Student: The target is a bacterial toxin, or possibly one domain of it: MRIRLSAAARRDLSGIWSYSAEKWDRAQADRYIRVIADGFDRLAAGTAKSRSADDIRRGYFKLVVGSHVVFYRKGASDVIEVVRILHQQMDFDRHL

The starting binder is a nanobody, numbered sequentially rather than by an antibody scheme: EVQLVESGGGLVQAGGSLRLSCVASGITFSEFIMAWYRQPPGNERDWVATIFDDKAFYADSVKGRFTVSRDNAKNTLYLQMNSLEPEDTATYYCWDILNNIWGQGTLVTVSS

Predicted complex (target, then binder):
């Protein structure tokens, strides 16, 4: 399977990097992005421990990675579309 | 499959300039997050710069002297290094963070 990031997910990821760089350092921000990207790799390989997120949006799935939740849906032709990457403590209904 | 190849390293006198290139082989050169790291002789790999979308961030030691840019049409990441100092001597690596692919490195030696 192939991972595709939505425009919103790309903005989420850059915001996560910026926040992490302010709170830690920039090398650690790069490494945290790798933690999230390992989640993408597991989704692509079909080895992720993800769950349905139908209770929030029909047809959505979620995967917890680090302090964030990756929301995704399955598209055509074995594409996994990452729709949002939100902090665990966010109100997912308001942000999806 | 994406592979990264750095080039442009060499010997340069202090105060000089070099431009490093990192060329991706393959069709999926990321528009997302790329980084430059360097490993001085006998030391650990240090962060130099990270670029995502249209913004770049730099280590304090290189701010104002180094500039990251990219040409997505050519699948190439650049590091322009000006006002080089002997402490900039290192092997320089590019990193495709999302794909977790490192290049082989290119050596920069800055002589006093």
């Amino acid at each position: 399977m192939r991972i595709r990031l939505s425009a919103a997910a790309r903005r989420d990821l850059s915001g996560i990097w910026s926040y992490s760089a302010e709170k830690w350092d920039r090398a650690q921000a790069d490494r945290y992005i790798r933690v999230i990207a390992d989640g993408f790799d597991r989704l692509a390989a079909g080895t992720a421990k993800s769950r349905s997120a139908d209770d929030i949006r029909r047809g959505y799935f979620k995967l917890v990675v680090g302090s964030h939740v990756v929301f995704y849906r399955k598209g055509a032709s074995d594409v996994i579309e990452v729709v949002r990457i939100l902090h665990q403590q966010m109100d997912f209904d308001r942000h999806l | 499959e994406v592979q990264l190849v750095e080039s442009g390293g060499g010997l340069v006198q202090a105060g000089g300039s070099l431009r490093l290139s990192c060329v991706a082989s393959g069709i999926t050169f990321s528009e997302f997050i790329m980084a430059w790291y360097r490993q001085p002789p006998g030391n650990e790999r240090d962060w130099v710069a990270t670029i995502f979308d249209d913004k770049a961030f730099y280590a304090d030691s290189v701010k104002g002297r180094f500039t990251v840019s990219r040409d997505n049409a050519k699948n190439t990441l650049y590091l322009q290094m000006n006002s080089l100092e002997p402490e900039d001597t290192a092997t320089y690596y590019c990193w495709d963070i999302l794909n977790n692919i490192w290049g082989q490195g290119t050596l920069v030696t800055v002589s006093s």

Where do they meet?

Tutor: On a mostly helical face of the toxin, with hydrophobic Leu13, Trp17 and Ile33 among charged Arg10, Arg26, Asp30 and Arg34. The nanobody uses all three CDR loops and some framework. Every structure and outcome here is computed from modelled interfaces, not measured.

Student: Does Trp95Gln, in CDR3, hurt binding?

Tutor: Yes, it is predicted to. Trp95 lies against target Asp30 and Arg34, whereas glutamine only grazes Asp30. The broad indole probably gives the arginine a surface that a small amide cannot.

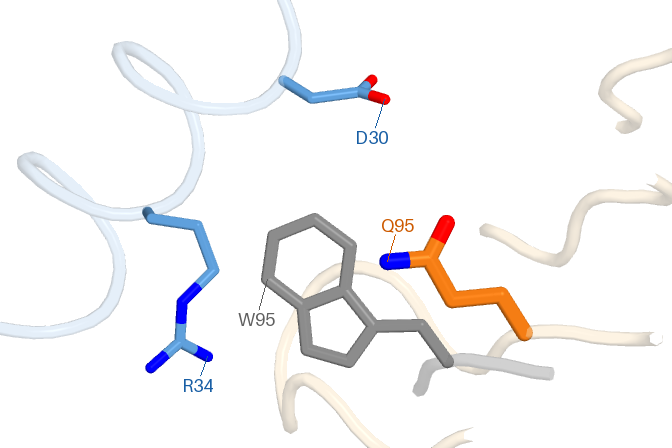
Trp95Gln beside target Asp30 and Arg34, with the old side chain gray, the new one orange and target residues blue. Throughout, dashed lines are the polar contacts of just the one model drawn; the text counts only contacts that most of the models share.

Student: Does binding survive Phe57Tyr, in CDR2, intact?

Tutor: Yes, and it improves in the prediction. The ring stays against target Trp17, and the added hydroxyl hydrogen-bonds to target Ser18, which may explain the gain. Binder Phe32 also reaches target Leu13, while binder Glu31 loses its salt bridge to target Arg10. This becomes the parent sequence, against which the next step is judged.

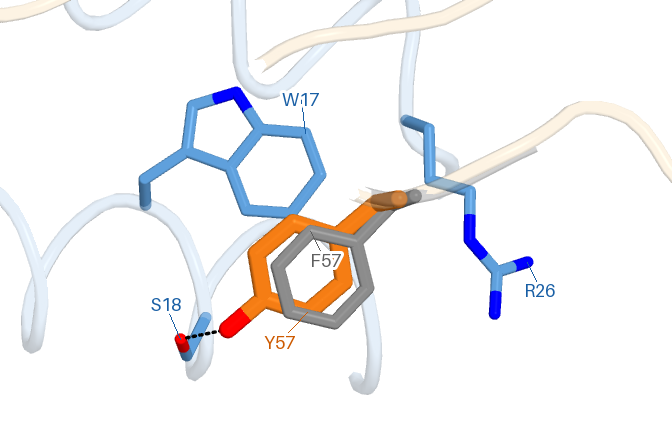
Phe57Tyr with target Trp17, Ser18 and Arg26.

Student: Would Leu98Tyr, in CDR3, be preferred over the parent sequence?

Tutor: No, the parent is expected to bind better. Both residues make a backbone hydrogen bond with target Arg34. Tyrosine adds packing on target Phe40, and binder Phe32 gains target Leu5, so the contacts leave the loss unexplained.

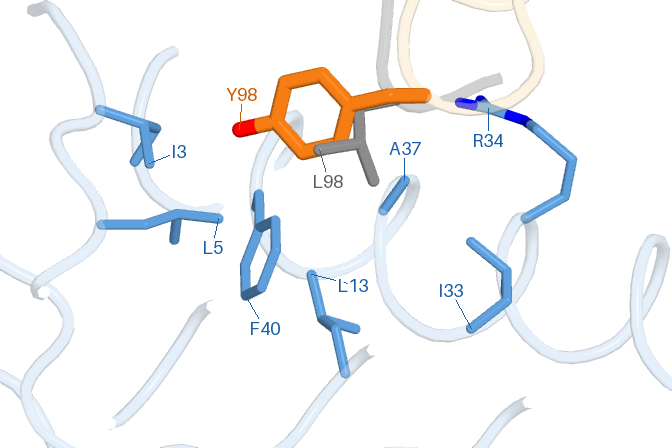
Leu98Tyr with target residues including Arg34, Ala37 and Phe40.

Student: Does Phe52Gln, in CDR2, hurt binding?

Tutor: Yes, modelled binding weakens. Like phenylalanine, glutamine rests on target Ser14 and Trp17, and it adds hydrogen bonds to the serine's side chain and backbone. Those may not repay the cost of stripping water from an amide beside the tryptophan.

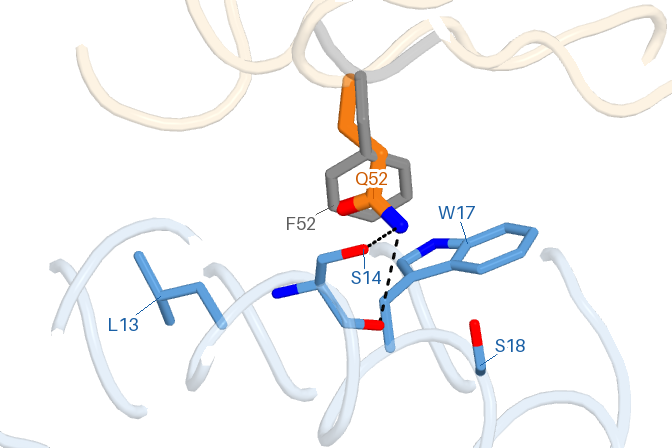
Phe52Gln with target Leu13, Ser14, Trp17 and Ser18.

Student: Does binding survive Leu98Ile intact?

Tutor: Yes, predicted binding is about the same. This isomer of leucine keeps the backbone bond with target Arg34, though binder Asp53 loses its salt bridge to target Arg10. With no gain, the parent keeps leucine.

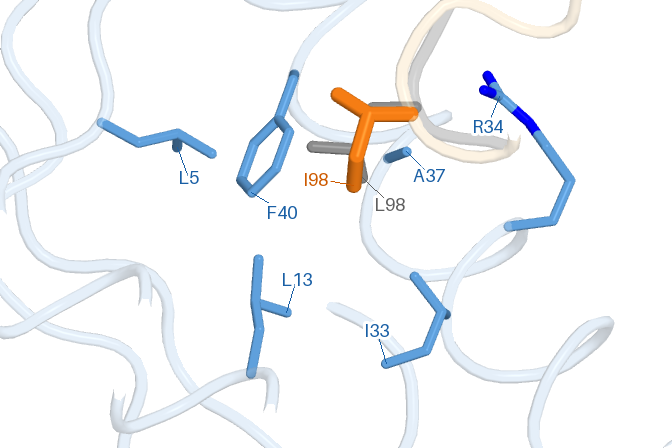
Leu98Ile with target residues including Ile33, Arg34 and Ala37.

Student: Would Phe32Thr, in CDR1, be preferred over the parent?

Tutor: No, neither is predicted to bind better. Phe32 packs against target Arg10 and Leu13, while threonine makes no lasting contact. The ring seems dispensable in this parent, but the mutation is not kept.

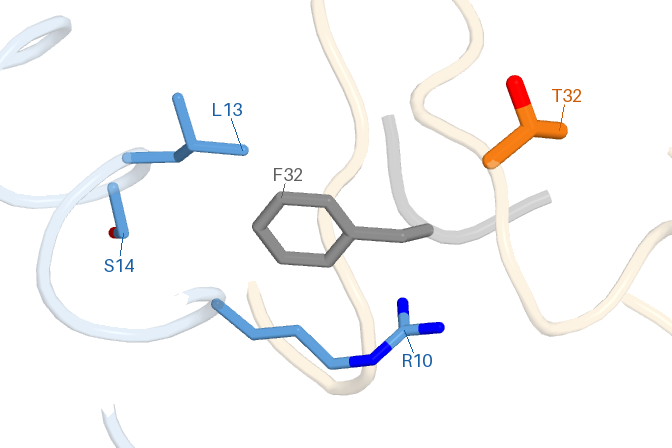
Phe32Thr with target Arg10, Leu13 and Ser14.

Student: Does Ile97Trp, in CDR3, hurt binding?

Tutor: Yes, the predicted loss is large. Ile97 nestles against target Asp30, Ile33 and Arg34, with a backbone bond to the arginine. Tryptophan instead touches target Leu5, Leu13, Ile33, Ala37 and Phe40, and hydrogen-bonds to that isoleucine's backbone. Binder residues 97 and 98 both lose their bonds with Arg34, suggesting that the bulk displaces the loop.

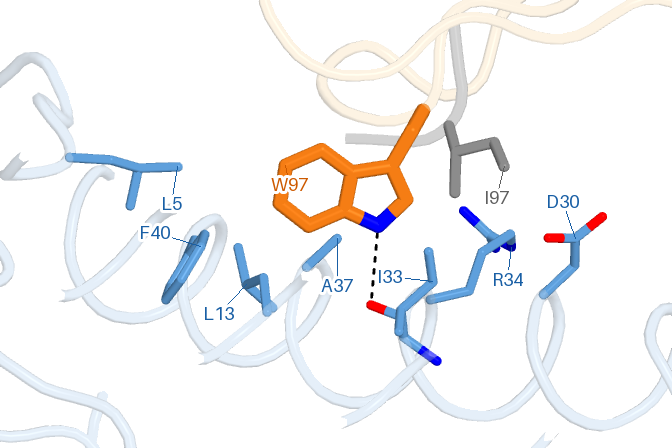
Ile97Trp with target residues including Leu13, Ile33, Arg34 and Phe40.

Student: Does binding survive Tyr58Glu, in CDR2, intact?

Tutor: Yes, the computed result is essentially unchanged. Neither residue makes steady contact with the toxin, which probably explains why the charge is tolerated. Binder Trp47 picks up target Ala27, but the parent stands.

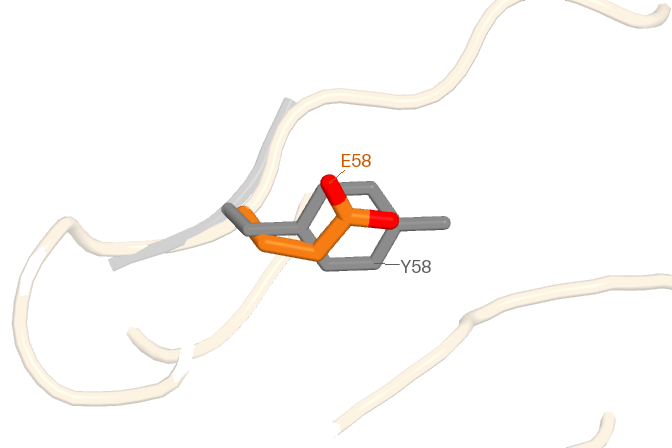
Tyr58Glu, with no target residue near enough to draw.

Student: Would Asn100Phe, in CDR3, be preferred over the parent?

Tutor: No, the parent is predicted to bind far better. Asn100 sits against target Arg34. With phenylalanine the complex cannot be placed reliably, so a lack of room for the ring is only a guess.

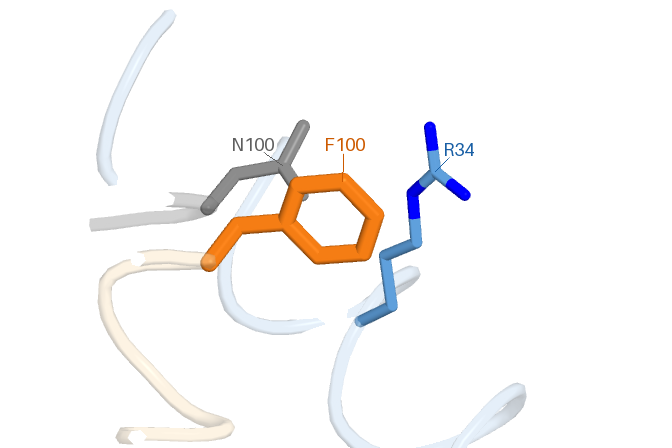
Asn100Phe beside target Arg34.

Student: Does Phe32Trp hurt binding?

Tutor: Yes, it is expected to. Tryptophan loses phenylalanine's hold on target Arg10 and Leu13. Threonine loses it too, at no cost in this parent, so the extra bulk may be the problem.

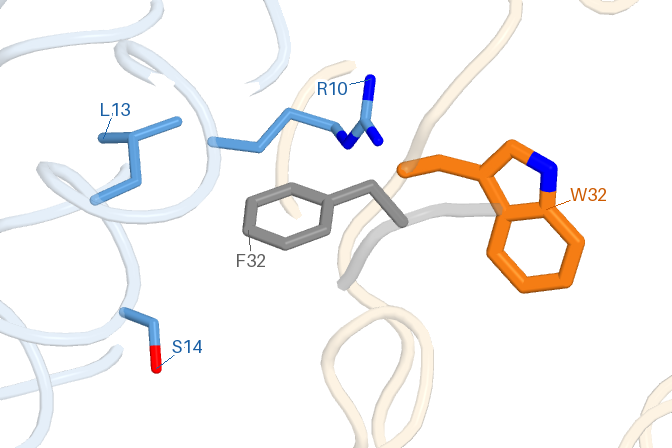
Phe32Trp with target Arg10, Leu13 and Ser14.

Student: Does binding survive Phe52Ile intact?

Tutor: Yes, and predicted binding improves greatly. Isoleucine keeps the packing on target Ser14 and Trp17. Binder Trp47 gains target Ala27 and the backbone of binder Tyr58 bonds to target Arg26, while binder Asp53 loses its salt bridge to target Arg10. A smaller side chain that, unlike glutamine, stays hydrophobic may let the nanobody settle more snugly. The parent now carries Phe57Tyr/Phe52Ile.

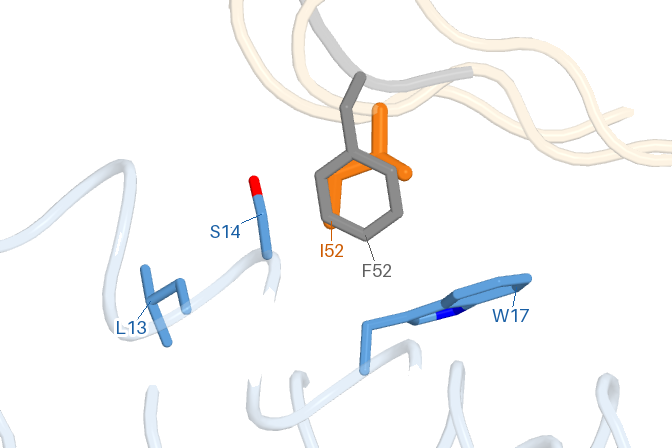
Phe52Ile with target Leu13, Ser14 and Trp17.

Student: Would Ile33Val, in CDR1, be preferred over this parent?

Tutor: No, they are predicted to bind about equally. Binder Ile33 packs against the target's own Ile33, which valine, one carbon shorter, only brushes. That contact apparently has some slack. Isoleucine stays.

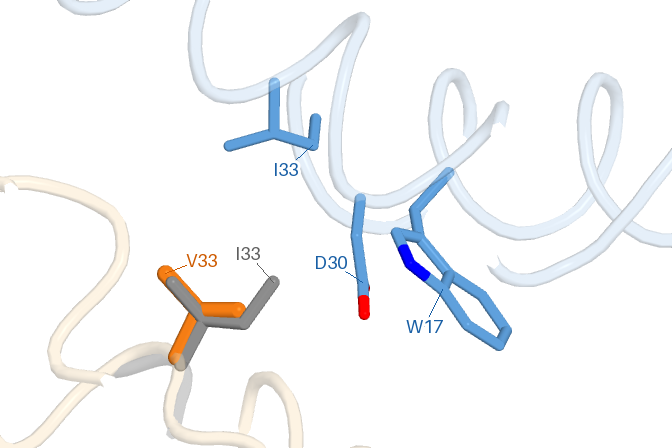
Binder Ile33Val with target Trp17, Asp30 and Ile33.

Student: Does Leu98Val hurt binding?

Tutor: Yes, severely in the prediction. The backbone bond with target Arg34 remains, but packing is lost between binder Trp47 and target Ala27, and between binder Thr50 and target Asp30. Valine may be too short to seat the interface, although the tolerated isoleucine belongs to the earlier parent, so the comparison is imperfect.

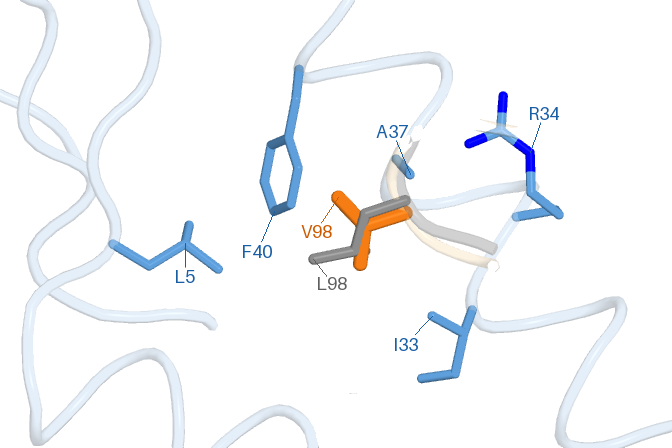
Leu98Val with target residues including Ile33, Arg34 and Ala37.

Student: Does binding survive Phe32Thr intact in the current parent?

Tutor: No, here it is predicted to weaken sharply. Phe32 now covers target Ser14 as well as Arg10 and Leu13, and threonine holds none of them. Binder Trp47, Tyr57 and Asp60 gain contacts with target Trp17, Ser18 and Arg26 respectively, without compensating. The parents differ only at position 52, so isoleucine there seems to make Phe32 more important.

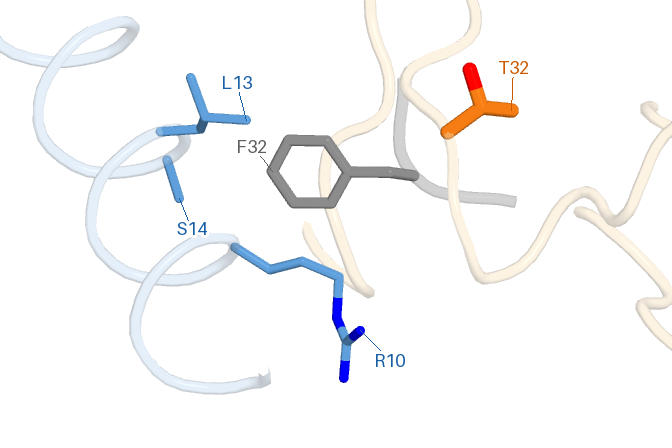
Phe32Thr with target Arg10, Leu13 and Ser14.

Student: Would Phe32Trp be preferred over this parent?

Tutor: No, the parent's predicted binding is far stronger. Tryptophan keeps none of phenylalanine's contacts, and binder Trp47 loses target Ala27, although binder Tyr57 bonds to target Ser18. Being aromatic is apparently not enough: the ring must also fit.

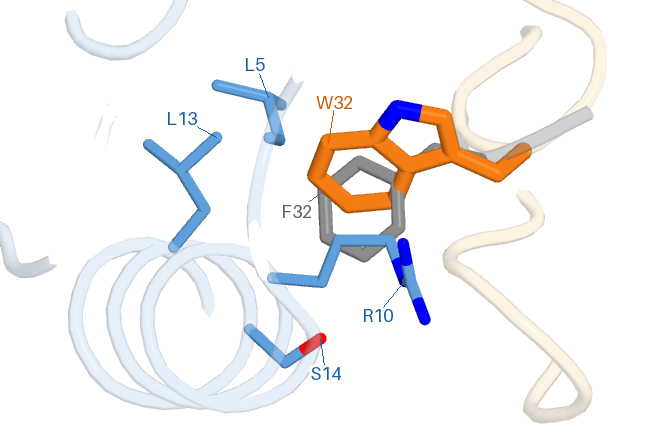
Phe32Trp with target Leu5, Arg10, Leu13 and Ser14.

Student: Does Asn100Tyr hurt binding?

Tutor: Yes, the prediction is much poorer. Asparagine's place against target Arg34 gives way to an uncertain pose, as with phenylalanine. Large rings seem unwelcome here, but there are no dependable contacts to show why.

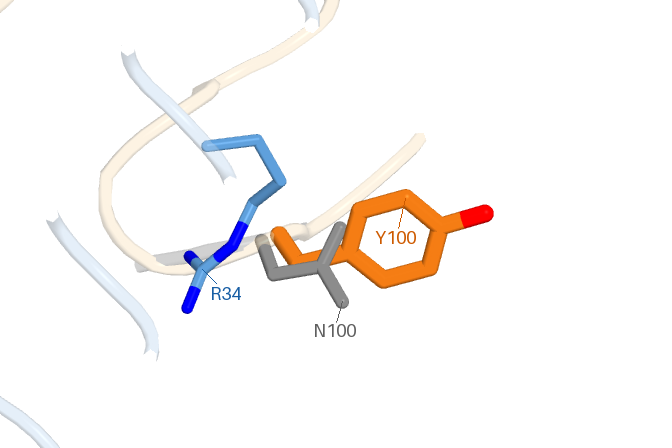
Asn100Tyr laid onto the parent's pose, beside target Arg34.

Student: Does binding survive Trp95Phe intact?

Tutor: No, it is computed to weaken greatly. Phenylalanine still meets target Arg34, but binder Ile33 and Thr50 lose their packing on target Ile33 and Asp30, and binder Tyr58 loses its bond to target Arg26. Together with the glutamine result, this suggests that the full indole supports the surrounding interface.

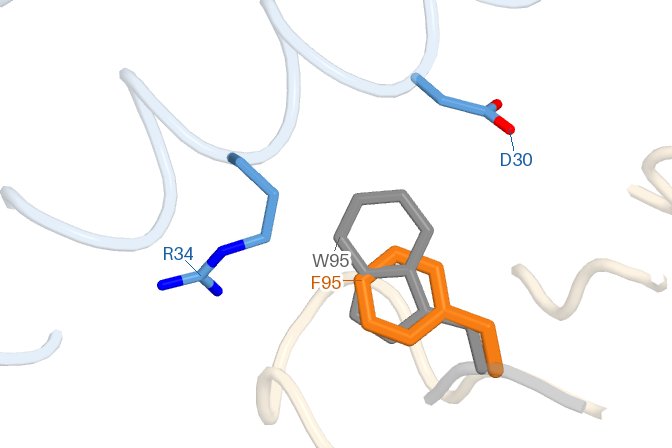
Trp95Phe with target Asp30 and Arg34.

Student: Which design comes out best overall?

Tutor: Phe52Ile/Phe57Tyr, with a confidently modelled interface and far better predicted binding than the start: EVQLVESGGGLVQAGGSLRLSCVASGITFSEFIMAWYRQPPGNERDWVATIIDDKAYYADSVKGRFTVSRDNAKNTLYLQMNSLEPEDTATYYCWDILNNIWGQGTLVTVSS

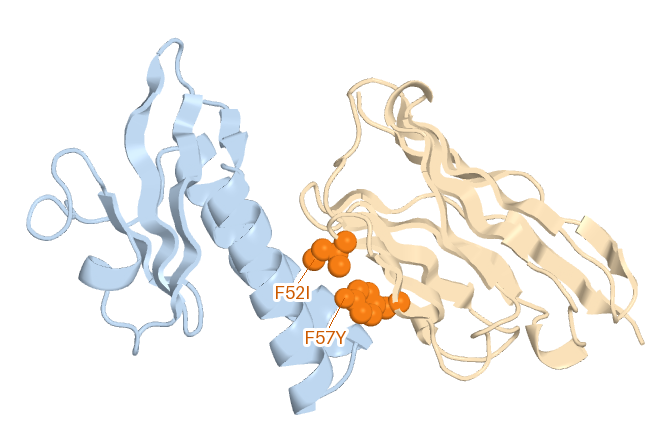
The final complex, with the target pale blue, the binder pale orange and the mutated side chains as orange spheres.

Student: So what does this target want from a binder?

Tutor: Around target Trp17, the predictions favor compact, hydrophobic isoleucine at binder position 52 and tyrosine at 57. That tyrosine also packs on target Arg26 in the final model, where its bond to Ser18 is absent. With Ile52 present, they favor phenylalanine at 32, covering target Arg10, Leu13 and Ser14.

Around target Arg34, they favor binder Trp95, Ile97, a leucine-sized aliphatic residue at 98 and small Asn100, with the backbone bonds from 97 and 98 preserved. Binder Tyr37 and Thr50 hydrogen-bond to target Asp30, though no step tests them. Binder position 33 tolerates valine, and 58 tolerates glutamate in the earlier parent.

The predictions argue against large rings at binder positions 97, 98 and 100, valine at 98, glutamine at 52, and smaller residues at 95. They also discourage adding contacts for their own sake, since several mutations gain new ones and still lower predicted binding.